A two-helix minibinder against a Rahnella metallo-endopeptidase domain protein

The starting design was a 65-residue minibinder that laid both its helices against a lysine-specific metallo-endopeptidase domain-containing protein from Rahnella. All structures and binding effects described here were computational predictions, not experimental measurements.

Target sequence: MHPAEERLKRLLPFIITTAKQQVNVALEALERRKLSDDTRKILKELLNEDDSATVKKLTHSLNKIRRRMTSLAPEHFDLAEELYEAGGDTIGYVKATDAKDFKKGTNKKYIALSYIHTGRMHVDDIAATVIHELSHLILNTEDHAYSICMSKQASGLFTPWSVKELHSYARGKNSNPLNNAETLSRIVLLIYFSVSKLAAYKKAYALYWESGDNKILAFHRMEPGQNPRISSPVLARKSNKLRIVNGHVVI

Starting binder: MNLKEFLKEVILFYRLMILELEEIQEKYKGVKSPEEIKEAREKVKAVLKMFIFKLKLSYKEYKKS

Here is the predicted structure of the unmutated complex.
Amino acid sequence: MHPAEERLKRLLPFIITTAKQQVNVALEALERRKLSDDTRKILKELLNEDDSATVKKLTHSLNKIRRRMTSLAPEHFDLAEELYEAGGDTIGYVKATDAKDFKKGTNKKYIALSYIHTGRMHVDDIAATVIHELSHLILNTEDHAYSICMSKQASGLFTPWSVKELHSYARGKNSNPLNNAETLSRIVLLIYFSVSKLAAYKKAYALYWESGDNKILAFHRMEPGQNPRISSPVLARKSNKLRIVNGHVVI
Amino acid sequence: MNLKEFLKEVILFYRLMILELEEIQEKYKGVKSPEEIKEAREKVKAVLKMFIFKLKLSYKEYKKS
């Protein structure tokens, strides 16, 4: 057994429990009578909206995910070196045709994870990937934009992720960020980190804004095609034409 | 959550903390520069703080029951 596969197998219980905590924290933050400034900022950055209707839609979606996480277990994961069907830089993968079986509670392997790519990731990042994949299975979300790891040199708690693509997508014409899997998982993760008050985690994540210079991202650089991406091929993607509306069409 | 579930989560996050500390120990074994030693210390601090944070989250859910 490859050492990275052994590590990921050992981590699965921690990943599942962490993902549950991440969703709980996000829901508590969203269900407050008055949203915190941190929560409003995250919603404005990643959804381009922070109004009550958007919060209600997001809260509804996350409650659906939370309800299904109660039955999630290590046997529902398929561990692979690489996810060739979804591309070589894919961290996680689900099949859209499995959504019906997942809703019925059929015992099968639903979520594929790359043990090579997750080997560079902290448990919190892998848990966010699980939430991303669950959004495909539960909400039929699509993959319009991604978070990008900025450097192979970064590892562990200080792995830098860029959300620039998510930010740009939310501001494009005809965008639907609530239907973007990675947008949902990054909102959850960023709320989780904001509640934790851990400066190290805030440094490891950057929000990039076009006006440029007031962000905590000075060391996060995107190199097109160089960084791993979270992606999931879903049957709905094949039946829906995807539009690339930001400046990253060639990536 | 009930007490049994809470204790399971405590044990689980303790084991995660140990695993993460062992990974730091392995990565930084041998003679390292002063900069690398500082880096390792910051990672250890982050692991310990995250462990406490996760326990607080579990305890909060336990108190609701």

The binder's first helix rested L12, F13 and L16 on a patch around target P13, F14 and T17, while its E20 hydrogen-bonded to target H122 and its E23 paired with target R7. On the second helix, M50 and F53 sat near target Y192, L57 lay on target Q21 and V25, and K54 and K60 formed salt bridges with target D124 and E28, respectively. Each mutant was built from and compared with the reference, the best design up to that point.

The first mutant combined L16Y, K49R and F53N. L16 had touched target F14 and V123, K49 target L198, and F53 target Y192, V195 and S196. Predicted affinity fell. The binder shifted, with Y16 on target L11 and F14, R49 grazing L198, and N53 touching only L198. A small amide probably replaced the phenyl ring poorly, though any of the mutations could have contributed.

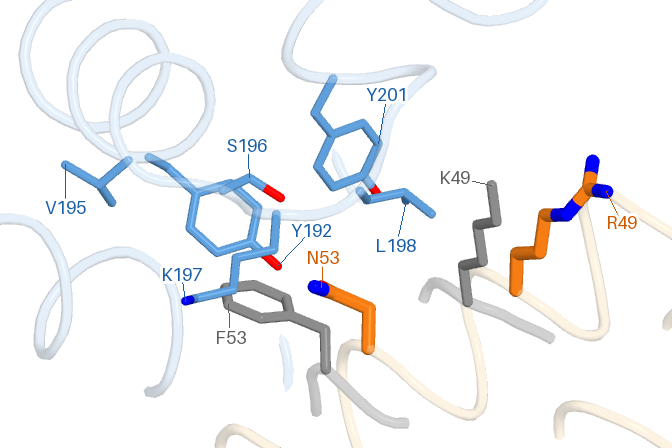
F53N and K49R near target Y192, V195, S196 and L198, with old side chains gray, new ones orange and target residues blue. Throughout, dashed lines are the polar contacts of just the one model drawn; only those that persist from model to model count as bonds in the text.

Next came L12F, E36D and K49E. L12 had rested on target P13 and F14 and K49 on target L198, while E36 had no lasting contact. This mutant was predicted to bind better and became the reference, carrying all three mutations forward. F12 extended its reach to target T17, and E49 kept L198 while hydrogen-bonding to the backbone of target A200; D36 stayed clear. Broader ring coverage and a carboxylate able to accept a backbone hydrogen bond were both plausible, unseparated explanations.

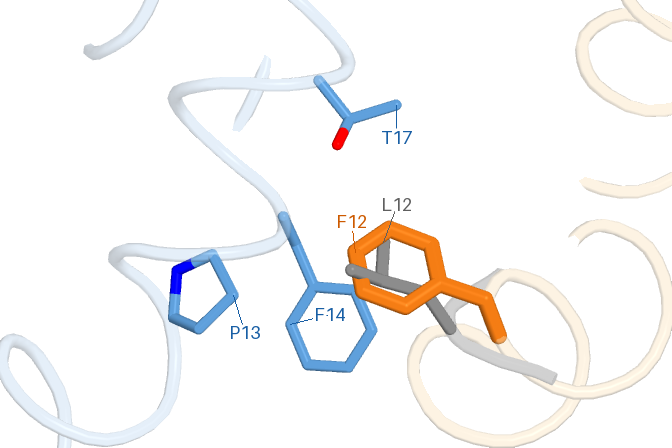
L12F beside target P13, F14 and T17.

F12A, L16E and E20A altered the first helix, where F12 covered target P13, F14 and T17, L16 touched F14, and E20 bonded to target H122. Predicted affinity decreased sharply. Neither alanine held on to the target. E16 found a salt bridge with target R10, apparently too little to offset the lost packing and hydrogen bond.

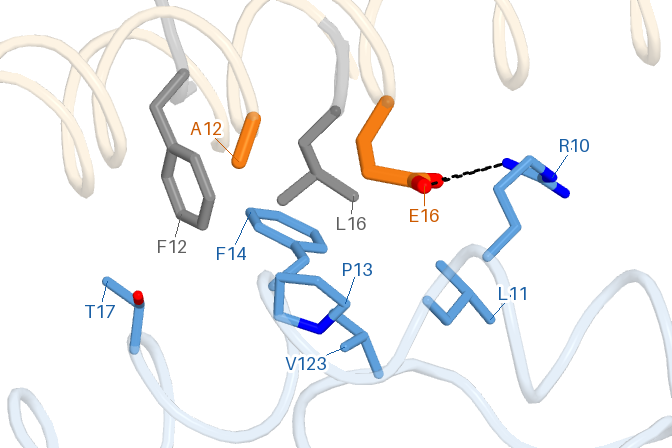
L16E and F12A with target R10, L11, P13, F14 and T17.

On the second helix, F53I, L57I and E61D went in together. F53 had packed against target Y192, S196, L198 and Y201, L57 against Q21 and V25, and E61 lay near the like-charged target E28. The mutant was much less likely to bind, by the model. I53 retained only S196, while I57 added Y192 and D61 lost touch with the target. Losing the ring seemed the likeliest cause, although isoleucine also suits helices less well than leucine.

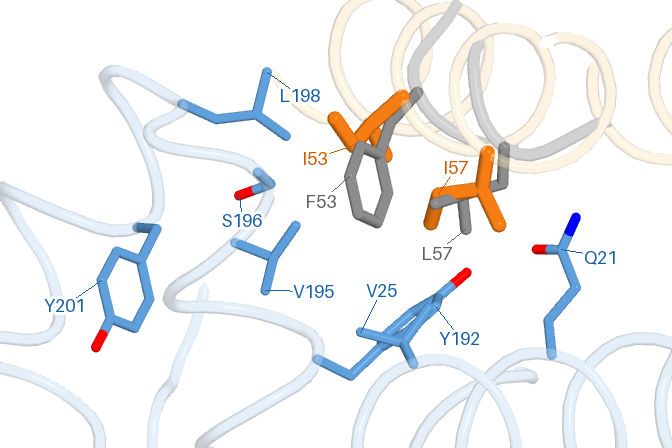
F53I and L57I among target Q21, V25, Y192, S196 and Y201.

Another mutant carried V47M, K54F and L57M. V47 had just brushed target L157, and L57 lay on Q21 and V25. K54 hydrogen-bonded to target T18, Y192 and the Q21 backbone, and formed a salt bridge with D124. Predicted affinity fell steeply, and no reliable placement emerged. Phenylalanine could not supply the lysine's polar bonds, but the methionines remained suspects too.

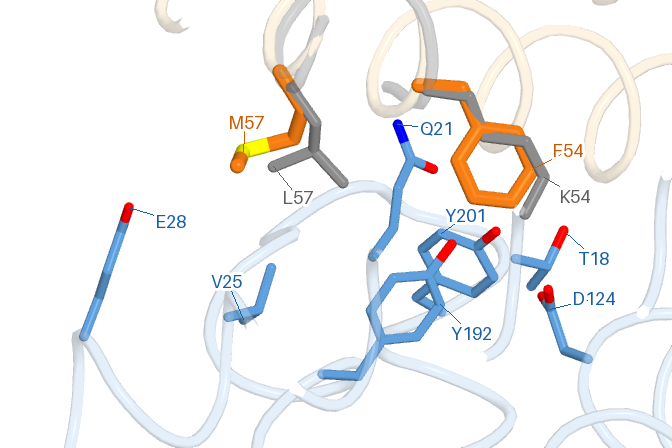
K54F and L57M, overlaid on the reference pose, with target T18, Q21, V25, D124 and Y192.

A46D alone replaced an alanine lightly touching target L157 and A200. Predicted affinity was essentially unchanged, and the reference was kept. The aspartate packed more fully against both residues, suggesting that this spot had room for a short acidic side chain but gained little from it.

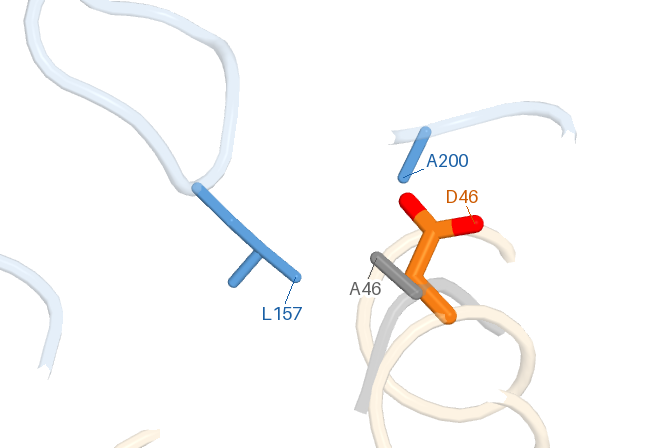
A46D next to target L157 and A200.

V47F enlarged the neighboring valine, with its glancing contact on target L157. The mutant was predicted to bind far worse. F47 made no persistent target contact, and the first helix changed its grip, with F12 leaving target T17 and F13 leaving target Q21. The bulky ring may have disturbed how the binder's helices sat together.

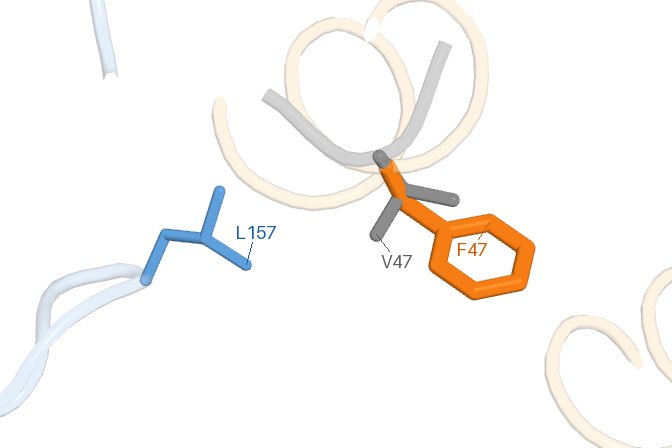
V47F beside target L157.

L19S, K43Q and E49H were then tried. L19 had touched target F14, K43 had bonded to the backbone of target S155, and E49 had packed on L198 while bonding to the A200 backbone. The model found binding about as likely as before, so none was retained. S19 hydrogen-bonded to target R10, Q43 only skimmed its loop, and H49 kept L198 and bonded to the S196 backbone. New polar contacts may have balanced those lost.

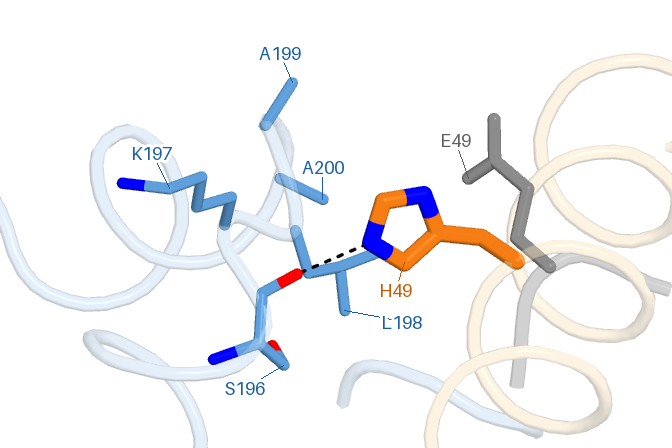
E49H with target S196, L198, A199 and A200.

F12I, E20D and L57Y changed the ring on target P13, F14 and T17, the acid bonded to H122, and the leucine on Q21 and V25. A large decrease in predicted affinity followed. I12 lost P13, D20 kept its hydrogen bond, and Y57 added target N24. Elsewhere, binder M50 left target H122 and Y201. Poorer coverage or a slightly displaced helix could have mattered, but these modest changes did not fully explain the drop.

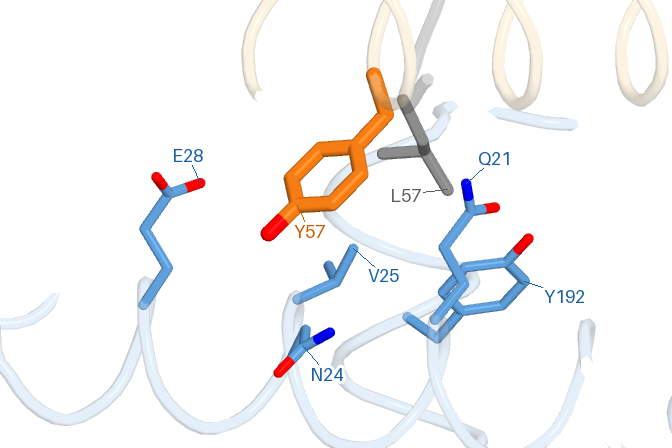
L57Y near target Q21, N24 and V25.

F12R, A46E and K54H put polar side chains in place of the ring on target P13, F14 and T17, the alanine near L157, and the lysine bonded to T18, Q21, D124 and Y192. Binding became much less likely, by the model, and the complex could not be placed with confidence. Histidine is shorter than lysine and usually uncharged, so it probably could not maintain that network; arginine on the largely nonpolar F14 patch may have compounded the problem.

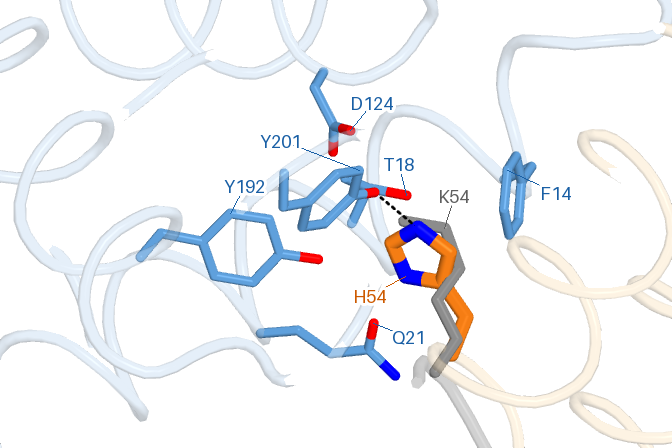
K54H with target T18, Q21, D124 and Y192.

The following mutant had F12A, L19K and F53L. F12 and L19 had shared target F14, and F53 had spanned Y192, S196, L198 and Y201. Predicted affinity fell a long way. The binder moved: A12 lost contact, K19 lay against target R10, L53 kept only L198 and Y201, and E20 let go of target H122. Removing a ring from each helix likely loosened the fit.

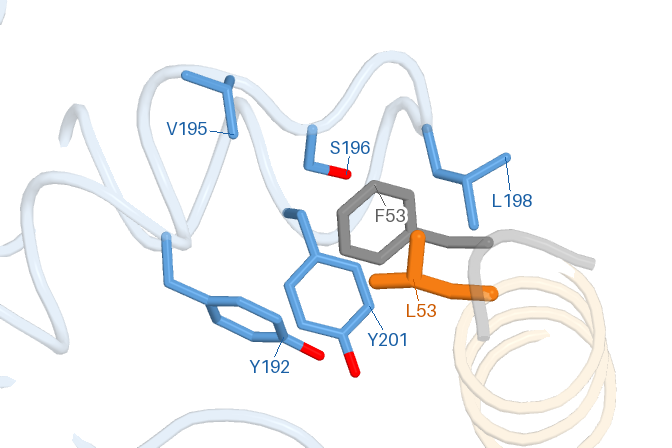
F53L among target Y192, S196, L198 and Y201.

E61Q removed the negative charge close to target E28. Predicted affinity held about level, and the mutation was not kept. Q61 hydrogen-bonded to E28, a chemically better pairing, but such contacts may be worth little at an interface edge where water screens charges.

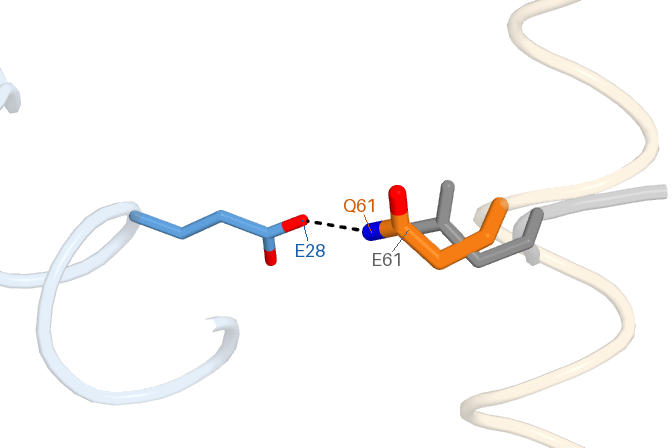
E61Q beside target E28.

F53L was also tested alone, replacing the ring against target Y192, S196, L198 and Y201. It was predicted to bind much worse. Leucine kept S196 and Y201 but lost Y192 and L198. This isolated the position: hydrophobicity was not enough, and the broad aromatic face was probably needed, consistent with the asparagine and isoleucine mutants.

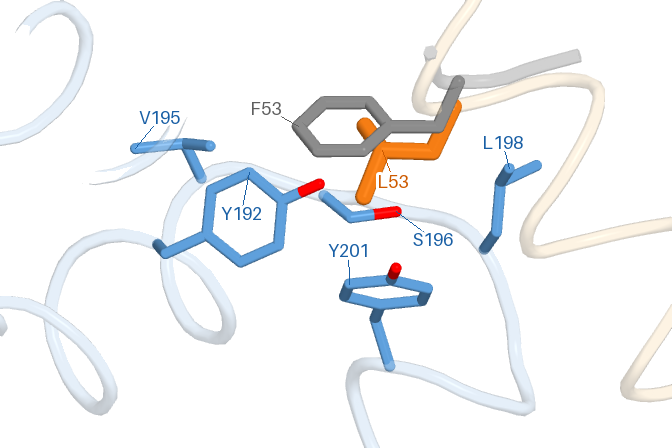
F53L on its own, with target Y192, V195, S196, L198 and Y201.

K54W, another single mutation, replaced the lysine linking target T18, Q21, D124 and Y192. Predicted affinity decreased greatly, leaving no trustworthy pose. Changing this residue was therefore sufficient to undo the modelled complex. A bulky, neutral indole presumably could neither fit the site nor pair with D124.

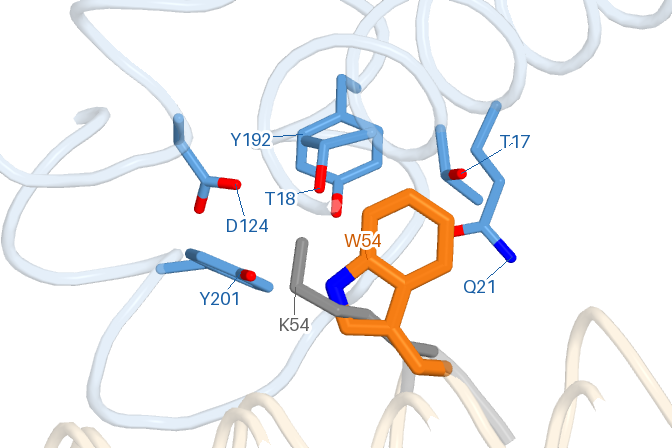
K54W, superimposed on the reference pose, with target T18, Q21, D124 and Y192.

R15K, L16M and L57N changed two residues on target F14 and the leucine on Q21 and V25. The mutant was less likely to bind, by the model. K15 and M16 stayed on F14, M16 also reached target V123, and N57 kept its neighbors while hydrogen-bonding to Q21. The contacts offered no clear explanation, though asparagine is a weak helix former and a poor partner for valine.

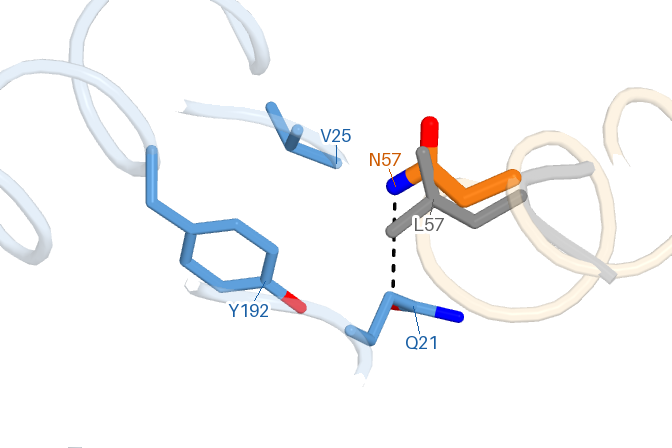
L57N with target Q21, V25 and Y192.

E20F, E23T and K54L removed the side chains bonded to target H122, to R7, and to the group around D124, respectively. Predicted affinity fell drastically, with no dependable binding arrangement. Leucine could not reproduce the lysine's bonds, which might have been enough, but the simultaneous loss of both glutamates prevented assigning blame.

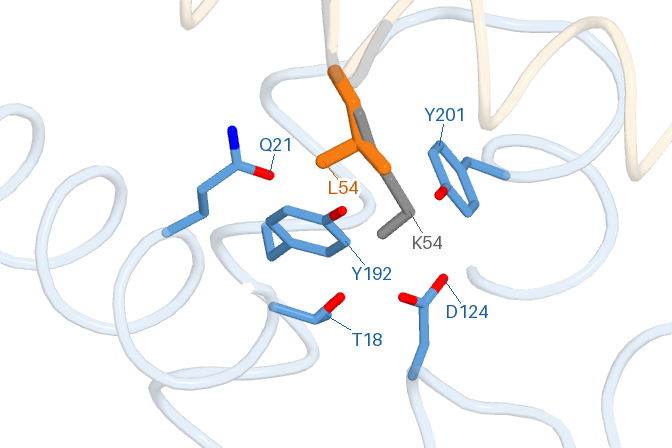
K54L, laid onto the reference pose, near target T18, Q21, D124 and Y192.

K43R, K54I and E61F replaced the lysine on the target S155 backbone, the lysine paired with D124, and the glutamate near E28. This mutant was predicted to bind far worse, and its position on the target was uncertain. Every replacement of K54 had ended this way, large or small, pointing to the missing ammonium group rather than bulk alone.

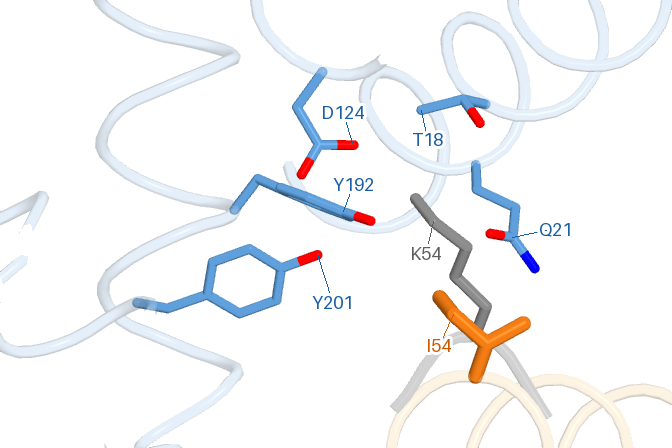
K54I, overlaid on the reference pose, with target T18, Q21, D124 and Y192.

M50V shortened a methionine that touched target H122, L157, F158 and Y201. Predicted affinity rose, and this mutant became the reference. V50 kept H122 and Y201 while giving up L157 and F158. Nearby, binder E49 added a backbone hydrogen bond to target A199, and I52 met target L198. The compact side chain may have let the helix settle better against this part of the target.

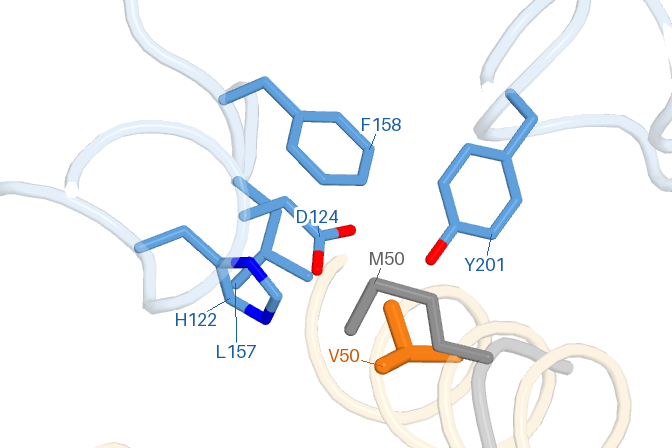
M50V among target H122, L157, F158 and Y201.

That design was the best of the run. It carried L12F, E36D, K49E and M50V, had a confidently modelled interface, and was predicted to bind far better than the start.

Final binder: MNLKEFLKEVIFFYRLMILELEEIQEKYKGVKSPEDIKEAREKVKAVLEVFIFKLKLSYKEYKKS

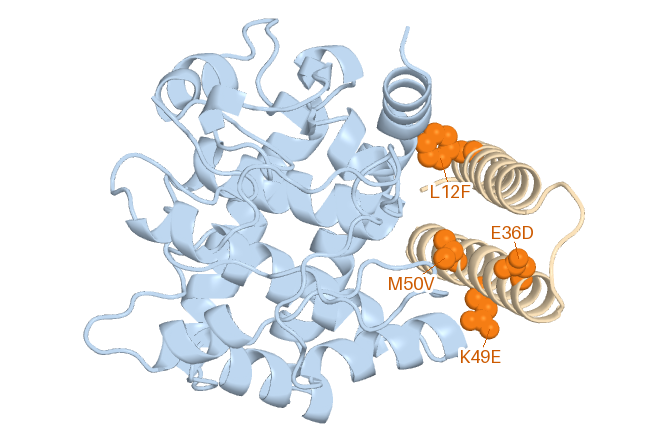
The final complex, with the target pale blue, the binder pale orange and side chains differing from the start as orange spheres.

The predictions favored a lysine at binder position 54, bonding to target T18, Q21, D124 and Y192, beside a phenylalanine at 53 against target Y192, S196 and Y201. They also favored a compact valine at 50, on target H122 and Y201. Single mutations supported each of these choices.

Evidence from combined mutations was less direct. It favored phenylalanine at binder position 12 over target P13, F14 and T17, and keeping leucines at 16 and 57 and glutamate at 20. Position 49 did well with a side chain that packed on target L198 and hydrogen-bonded to nearby backbone: glutamate was retained, and histidine appeared tolerable.

The changes to avoid, by the model, were replacing K54, trading either F12 or F53 for a nonaromatic residue, and putting a bulky side chain at 47. Added contacts at 46 and 61 brought no predicted gain, so those positions mattered less than the aromatic packing and the lysine's polar network.